The target is a DUF427 domain-containing protein. The site in question combines a run of isoleucines on a strand with loops carrying a tryptophan, a histidine, a glutamate and a leucine.

Target sequence: MKAIWNNQIVAESANTIIIENNHYFPPESINPTYFKDSDTTSTCHWKGTANYKTIVVDGVANEDAAWYYANPSALAKGIAGYYAFWKGVKIES

The binder is a nanobody, which starts as: QLQLVESGGGLVQAGGSMRLSCAASRNIRNYVVGWHRQAPGKQRELVAKILYGLTLYADSVKGRFTISRDNTKNTVYLQMNSLKVEDTAVYYCAAEDISTMELYWGQGTQVTVSS

Predicted starting complex, target first:
């Protein structure tokens, strides 16, 4: 699986986990040069609090286009630190 | 609406193994499915639960019990190994829809571990 923004691969893995129709990419599968910190959070009732990152490729920013659970619920511990994408980030194999 | 039917309970000697099954009346892919148990005079406690291959175990059973599921059969299993007398309880299957949070229970199956 590949996550693509502005014609660049920002994450790639054969070992994504599908949760609620979202591909969760292992933390080692991202290219960290494209990811910027964000103060945005959200809460899922069964996974816990999500943190967000902004994706920037060649000066084109997609704010809060990635989320991850740094400290998920006990049930969701298996996706701790995994990244999922939205807001027009293309997911393809 | 969602019906859960437990099976596989019975009498087993300490140190033995047993597998419980929970058959669901429809697809349970998007349900948190778990096993709870209630020993005489005690409150019902979580044993294990599973969603999308994510699992959680009570500390008292970790390493001895394994929860798994077969979505093609709408069935969740609890493999219980190295059974102890303190594992004696009625075991209940429970399923919670992750979108509606509706919770469904089975009728329970008795597990008795003899010394």
């Amino acid at each position: 699986m590949k996550a693509i923004w502005n014609n660049q691969i920002v994450a790639e893995s054969a070992n994504t986990i599908i949760i609620e129709n979202n591909h969760y990419f292992p933390p080692e599968s991202i290219n960290p040069t494209y990811f910027k910190d964000s103060d945005t959070t959200s809460t899922c009732h069964w996974k816990g609090t999500a943190n967000y990152k902004t994706i920037v490729v060649d000066g084109v920013a997609n704010e809060d286009a990635a989320w991850y659970y740094a400290n998920p619920s006990a049930l969701a511990k298996g996706i701790a630190g995994y990244y999922a994408f939205w807001k027009g980030v293309k997911i393809e194999s | 609406q969602l019906q859960l039917v437990e099976s596989g309970g019975g009498l087993v000697q300490a140190g033995g193994s047993m597998r419980l099954s929970c058959a669901a009346s429809r697809n349970i892919r998007n349900y948190v499915v778990g096993w709870h148990r209630q020993a005489p005079g005690k409150q019902r406690e979580l044993v294990a639960k599973i969603l999308y291959g994510l699992t959680l175990y009570a500390d008292s059973v970790k390493g001895r019990f394994t929860i798994s599921r077969d979505n093609t059969k709408n069935t969740v299993y609890l493999q219980m190994n190295s059974l102890k007398v303190e594992d004696t309880a009625v075991y209940y299957c429970a399923a919670e829809d992750i979108s509606t949070m509706e919770l469904y229970w089975g009728q329970g199956t008795q597990v008795t571990v003899s010394s």

All structures and outcomes here are computed predictions, plausible but not measured. Residues are numbered sequentially along each chain, not by an antibody scheme.

At the start, the binder's CDR2 loop sets L51, Y52, L54 and L56 against a target surface that includes I19, E20, W46 and L75. From CDR1, V32 meets target L75, while I98 and M101 in CDR3 reach target E20 and H45.

Round 1 tries L56K in CDR2, and the variant is predicted to perform far worse than the starting design. The leucine rests against target A74 and L75, but with lysine there is no reliable binding pose. Those nonpolar side chains probably offer nothing to offset the cost of partly burying a charge.

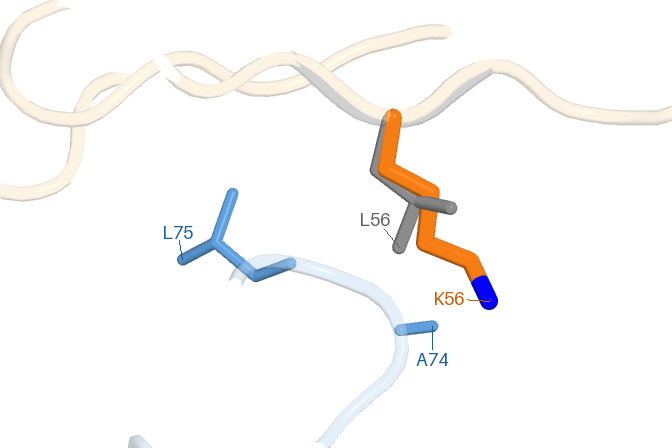
L56K laid onto the earlier pose, with the old side chain in gray, the new one in orange, and target A74 and L75 in blue. Throughout, dashed lines are the polar contacts of just the one model drawn; the discussion ignores those that don't recur across predictions.

With L51V in round 2, predicted binding improves. Valine touches target W46 and L75 just as leucine does, so the contacts alone don't explain the gain. The shorter side chain may simply fit more comfortably, and V51 is carried forward.

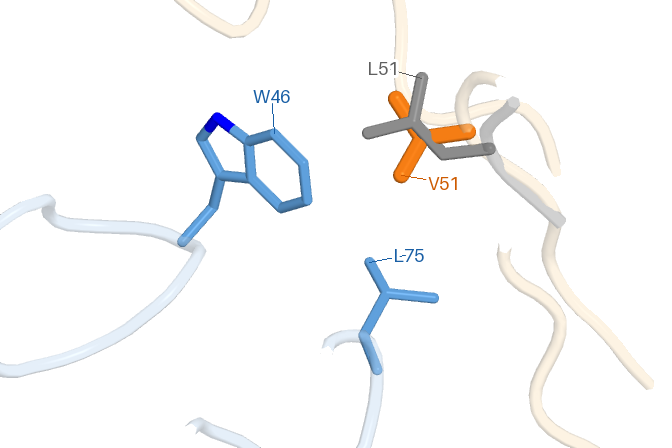
L51V beside target W46 and L75.

In round 3, the prediction is that L54K makes the binder far worse at holding the target. This CDR2 leucine nestles among target I19, W46, A76 and G78, whereas the lysine variant cannot be placed with confidence. Such a greasy patch is likely a poor home for a charged amine.

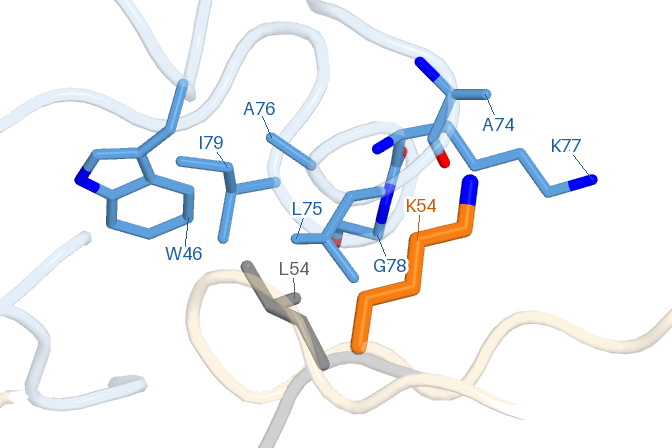
L54K overlaid on the earlier pose, with target W46 and the stretch from A74 to I79.

Round 4 looks at G53V, also in CDR2. The predicted call is stronger binding. Glycine has no steady contact with the target, and valine only grazes target I17. That touch may help, or valine may restrict a flexible loop in a useful way. V53 joins V51 in the best design so far.

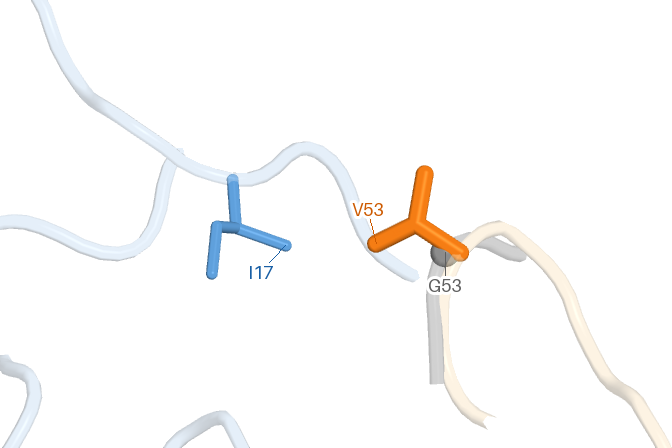
G53V near target I17.

Upon Y52R in round 5, the complex is expected to form far less readily. The tyrosine lies against target I19, E20 and W46, and arginine leaves no convincing pose. A salt bridge to E20 might seem attractive, but a flexible, charged chain apparently cannot replace the flat aromatic ring.

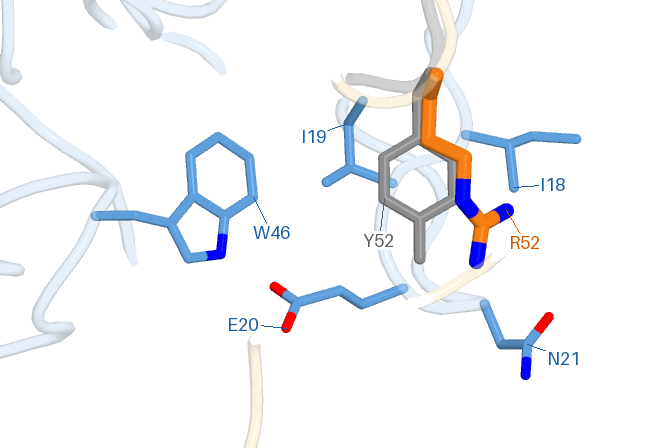
Y52R with target I18, I19, E20, N21 and W46.

Round 6 moves to CDR3 with I98H, which is predicted to perform far worse than the best design so far. The isoleucine now leans on target E20 and W46, and its backbone hydrogen-bonds to target H45. With histidine, the binder's placement is uncertain, suggesting that a polar ring is a poor substitute for the branched hydrocarbon.

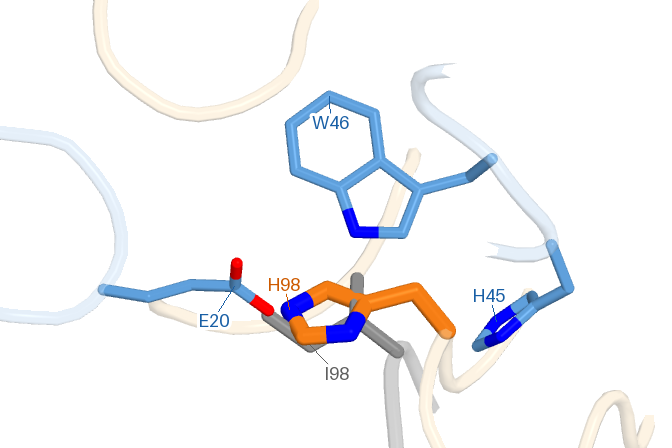
I98H with target E20, H45 and W46.

Round 7 pairs R29V with V32I in CDR1, and predicted binding improves. Binder R29 only brushes target N21, and V29 makes no lasting contact. At position 32, isoleucine keeps valine's contact with target L75 and, being a carbon larger, also reaches W46. The added packing is a plausible cause, though neither mutation is tested alone. Both are kept.

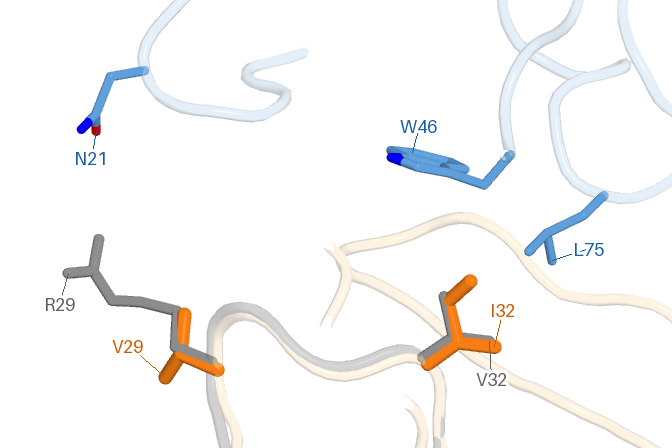
R29V and V32I with target N21, W46 and L75.

According to the prediction for round 8, K49P with Y52Q makes the binder far worse at holding the target. Binder K49 had been touching target L75, and Y52 target I19, E20 and W46, but now no dependable pose emerges. Proline could distort the start of CDR2, glutamine lacks the ring, and either might be responsible.

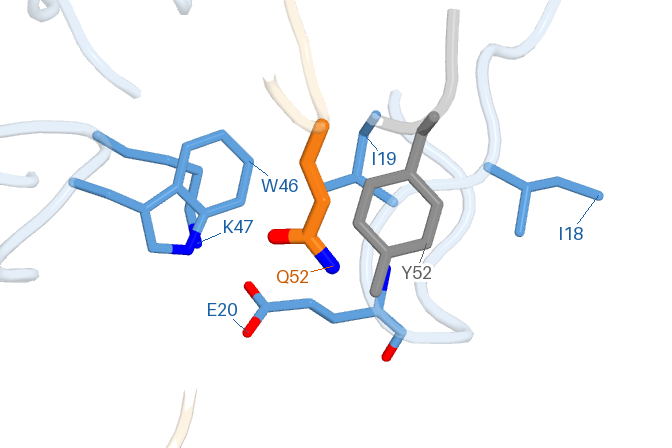
Y52Q laid onto the earlier pose, near target I18, I19, E20, W46 and K47.

Round 9 brings L54Y, and the predicted call is sharply reduced binding. Leucine here fits among target I19, W46, L75, A76 and G78, while the tyrosine variant has no trustworthy placement. Its long, rigid ring is probably too much for the space.

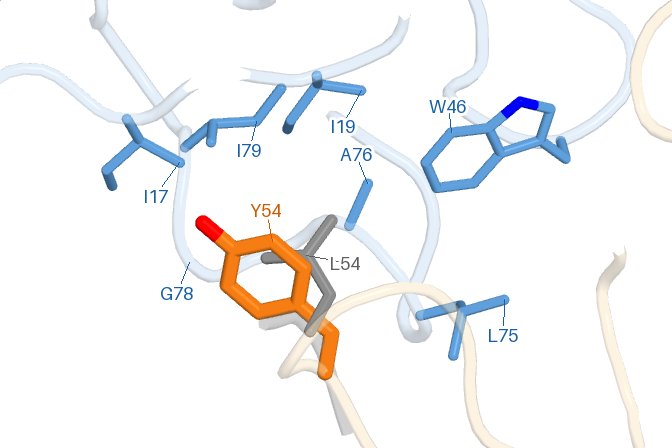
L54Y among target I17, I19, W46, L75, A76, G78 and I79.

With I98F in round 10, the modelled complex forms far less readily. Phenylalanine preserves the packing against target E20 and W46 and the backbone hydrogen bond to H45, yet binder K49 loses touch with target L75. The bulkier ring may shift the binder, although the contacts hardly explain so large a drop.

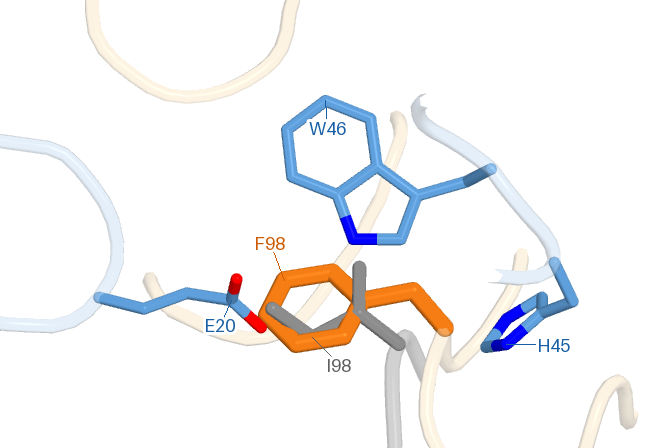
I98F beside target E20, H45 and W46.

In round 11, the L54I variant is predicted to perform far worse than the best design so far. Leucine's seat between target I19, W46 and the L75 loop gives way to an uncertain pose. The two side chains are equal in size and similarly greasy, so the position of the branch seems to matter.

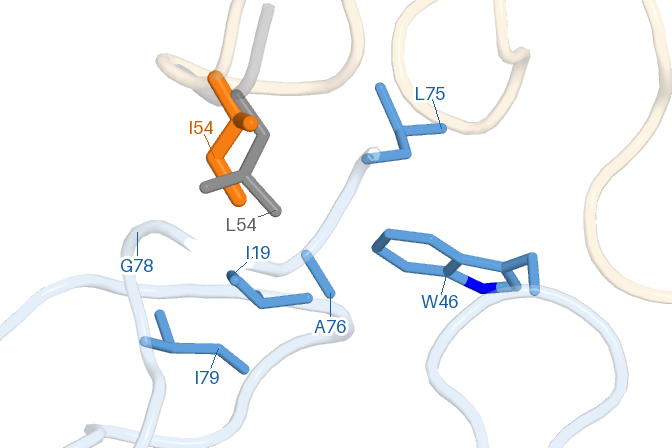
L54I among target I19, W46, L75, A76, G78 and I79.

Round 12 combines Y52R and L56I, and computed binding suffers badly. The original residues cover target I19, E20 and W46 on one side and A74 and L75 on the other, while the new pair yields no credible pose. Y52R was very damaging alone, so this says little about isoleucine at 56.

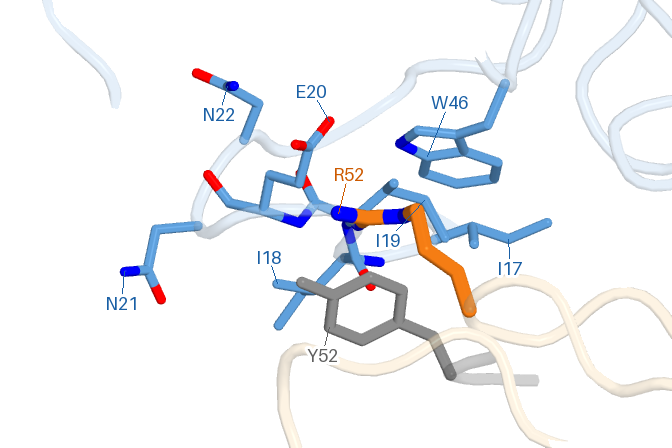
Y52R superimposed on the earlier pose, with target I17 through N22 and W46.

In round 13, L56S and M101S together are predicted to make the binder worse at holding the target. Serine at 56 still meets target A74 and L75, but serine at 101 scarcely reaches target H45, where methionine had packed. Both changes shrink the nonpolar surface on offer, and either could account for the loss.

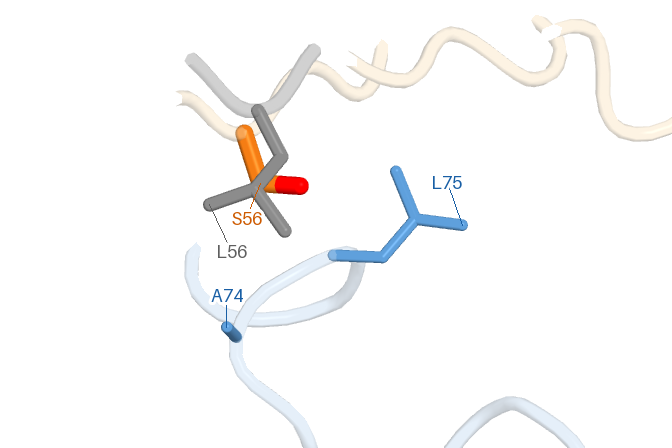
L56S beside target A74 and L75.

Round 14 looks at V51T. The predicted call is much weaker binding. Valine sits against target W46 and L75, and the threonine variant finds no reliable pose. Threonine has nearly the same shape, with a hydroxyl replacing a methyl, which points to polarity as the problem.

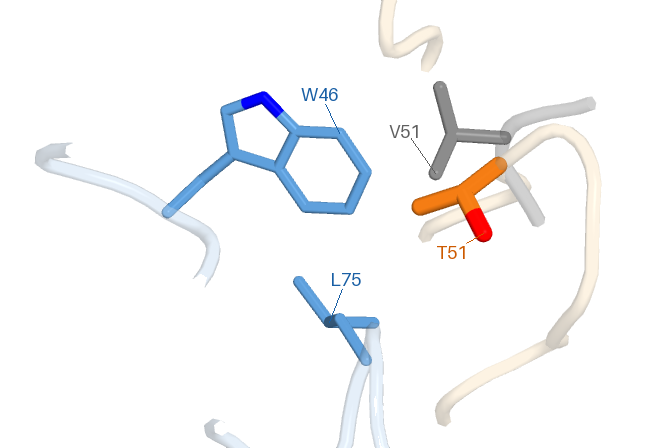
V51T with target W46 and L75.

Upon Y52H in round 15, the complex is expected to form less readily. Histidine retains the contacts with target I19 and E20 and adds a hydrogen bond to the E20 backbone, but loses W46. Keeping a ring may be why this costs less than arginine, though the new bond apparently doesn't repay the missing packing.

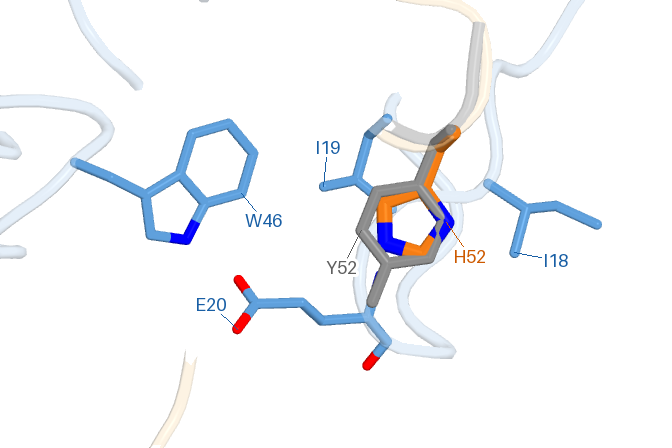
Y52H with target I18, I19, E20 and W46.

Round 16 tries Y52R with L56G, a variant predicted to perform far worse than the best design so far. Tyrosine's ring is gone from target I19, E20 and W46, as is leucine's side chain from A74 and L75, and the pose becomes uncertain. Arginine alone could explain this, so glycine's share is unknown.

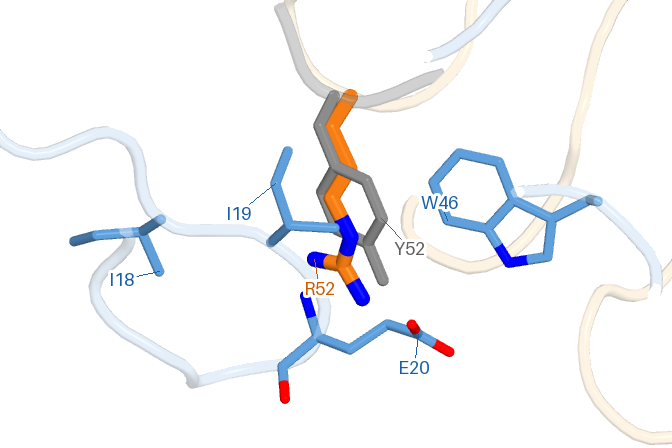
Y52R set onto the earlier pose, beside target I18, I19, E20 and W46.

With V51F in round 17, predicted binding suffers. Phenylalanine keeps target W46 but trades L75 for E20. Meanwhile binder Y52 loses target W46, and binder I98 loses target E20, as though the large ring were crowding its neighbors out of place.

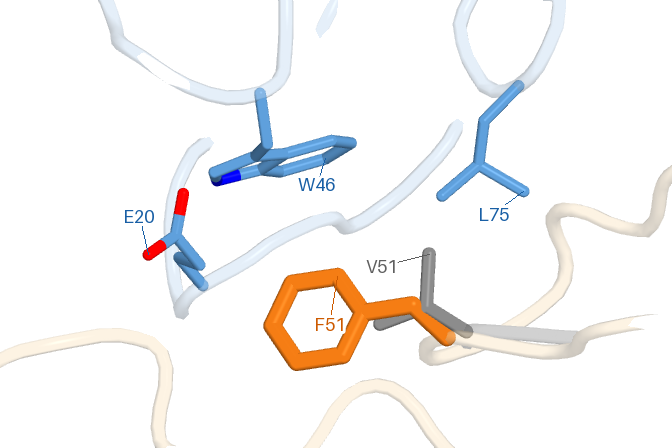
V51F with target E20, W46 and L75.

The best design overall is the one from round 7, carrying R29V, V32I, L51V and G53V. It is predicted to bind far better than the start, and its interface is modelled with confidence.

Final sequence: QLQLVESGGGLVQAGGSMRLSCAASRNIVNYIVGWHRQAPGKQRELVAKIVYVLTLYADSVKGRFTISRDNTKNTVYLQMNSLKVEDTAVYYCAAEDISTMELYWGQGTQVTVSS

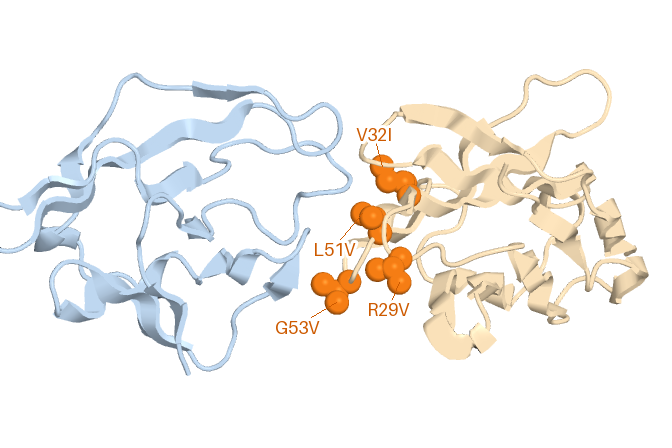
The whole final complex, with the target in pale blue, the binder in pale orange, and side chains that differ from the start as orange spheres.

For this target, the predictions favor closely fitted, mostly nonpolar packing around its I19, W46 and L75, with the binder's CDR2 doing most of the work. Position 51 does best with a small hydrophobe, valine beating leucine, phenylalanine and threonine. Position 52 prefers tyrosine, which spans target I19, E20 and W46, and position 54 favors leucine even over isoleucine. Binder L56 and K49 add cover over target L75, and valine is preferred to glycine at 53.

In CDR3, the favored design keeps isoleucine at 98, with its backbone hydrogen bond to target H45, and methionine at 101 against that same histidine. In CDR1, I32 and V29 are favored as a pair, with I32 making the contacts. The changes to avoid, by these predictions, are positive charge at 52, 54 or 56, a polar group at 51, and rings at 51, 54 or 98.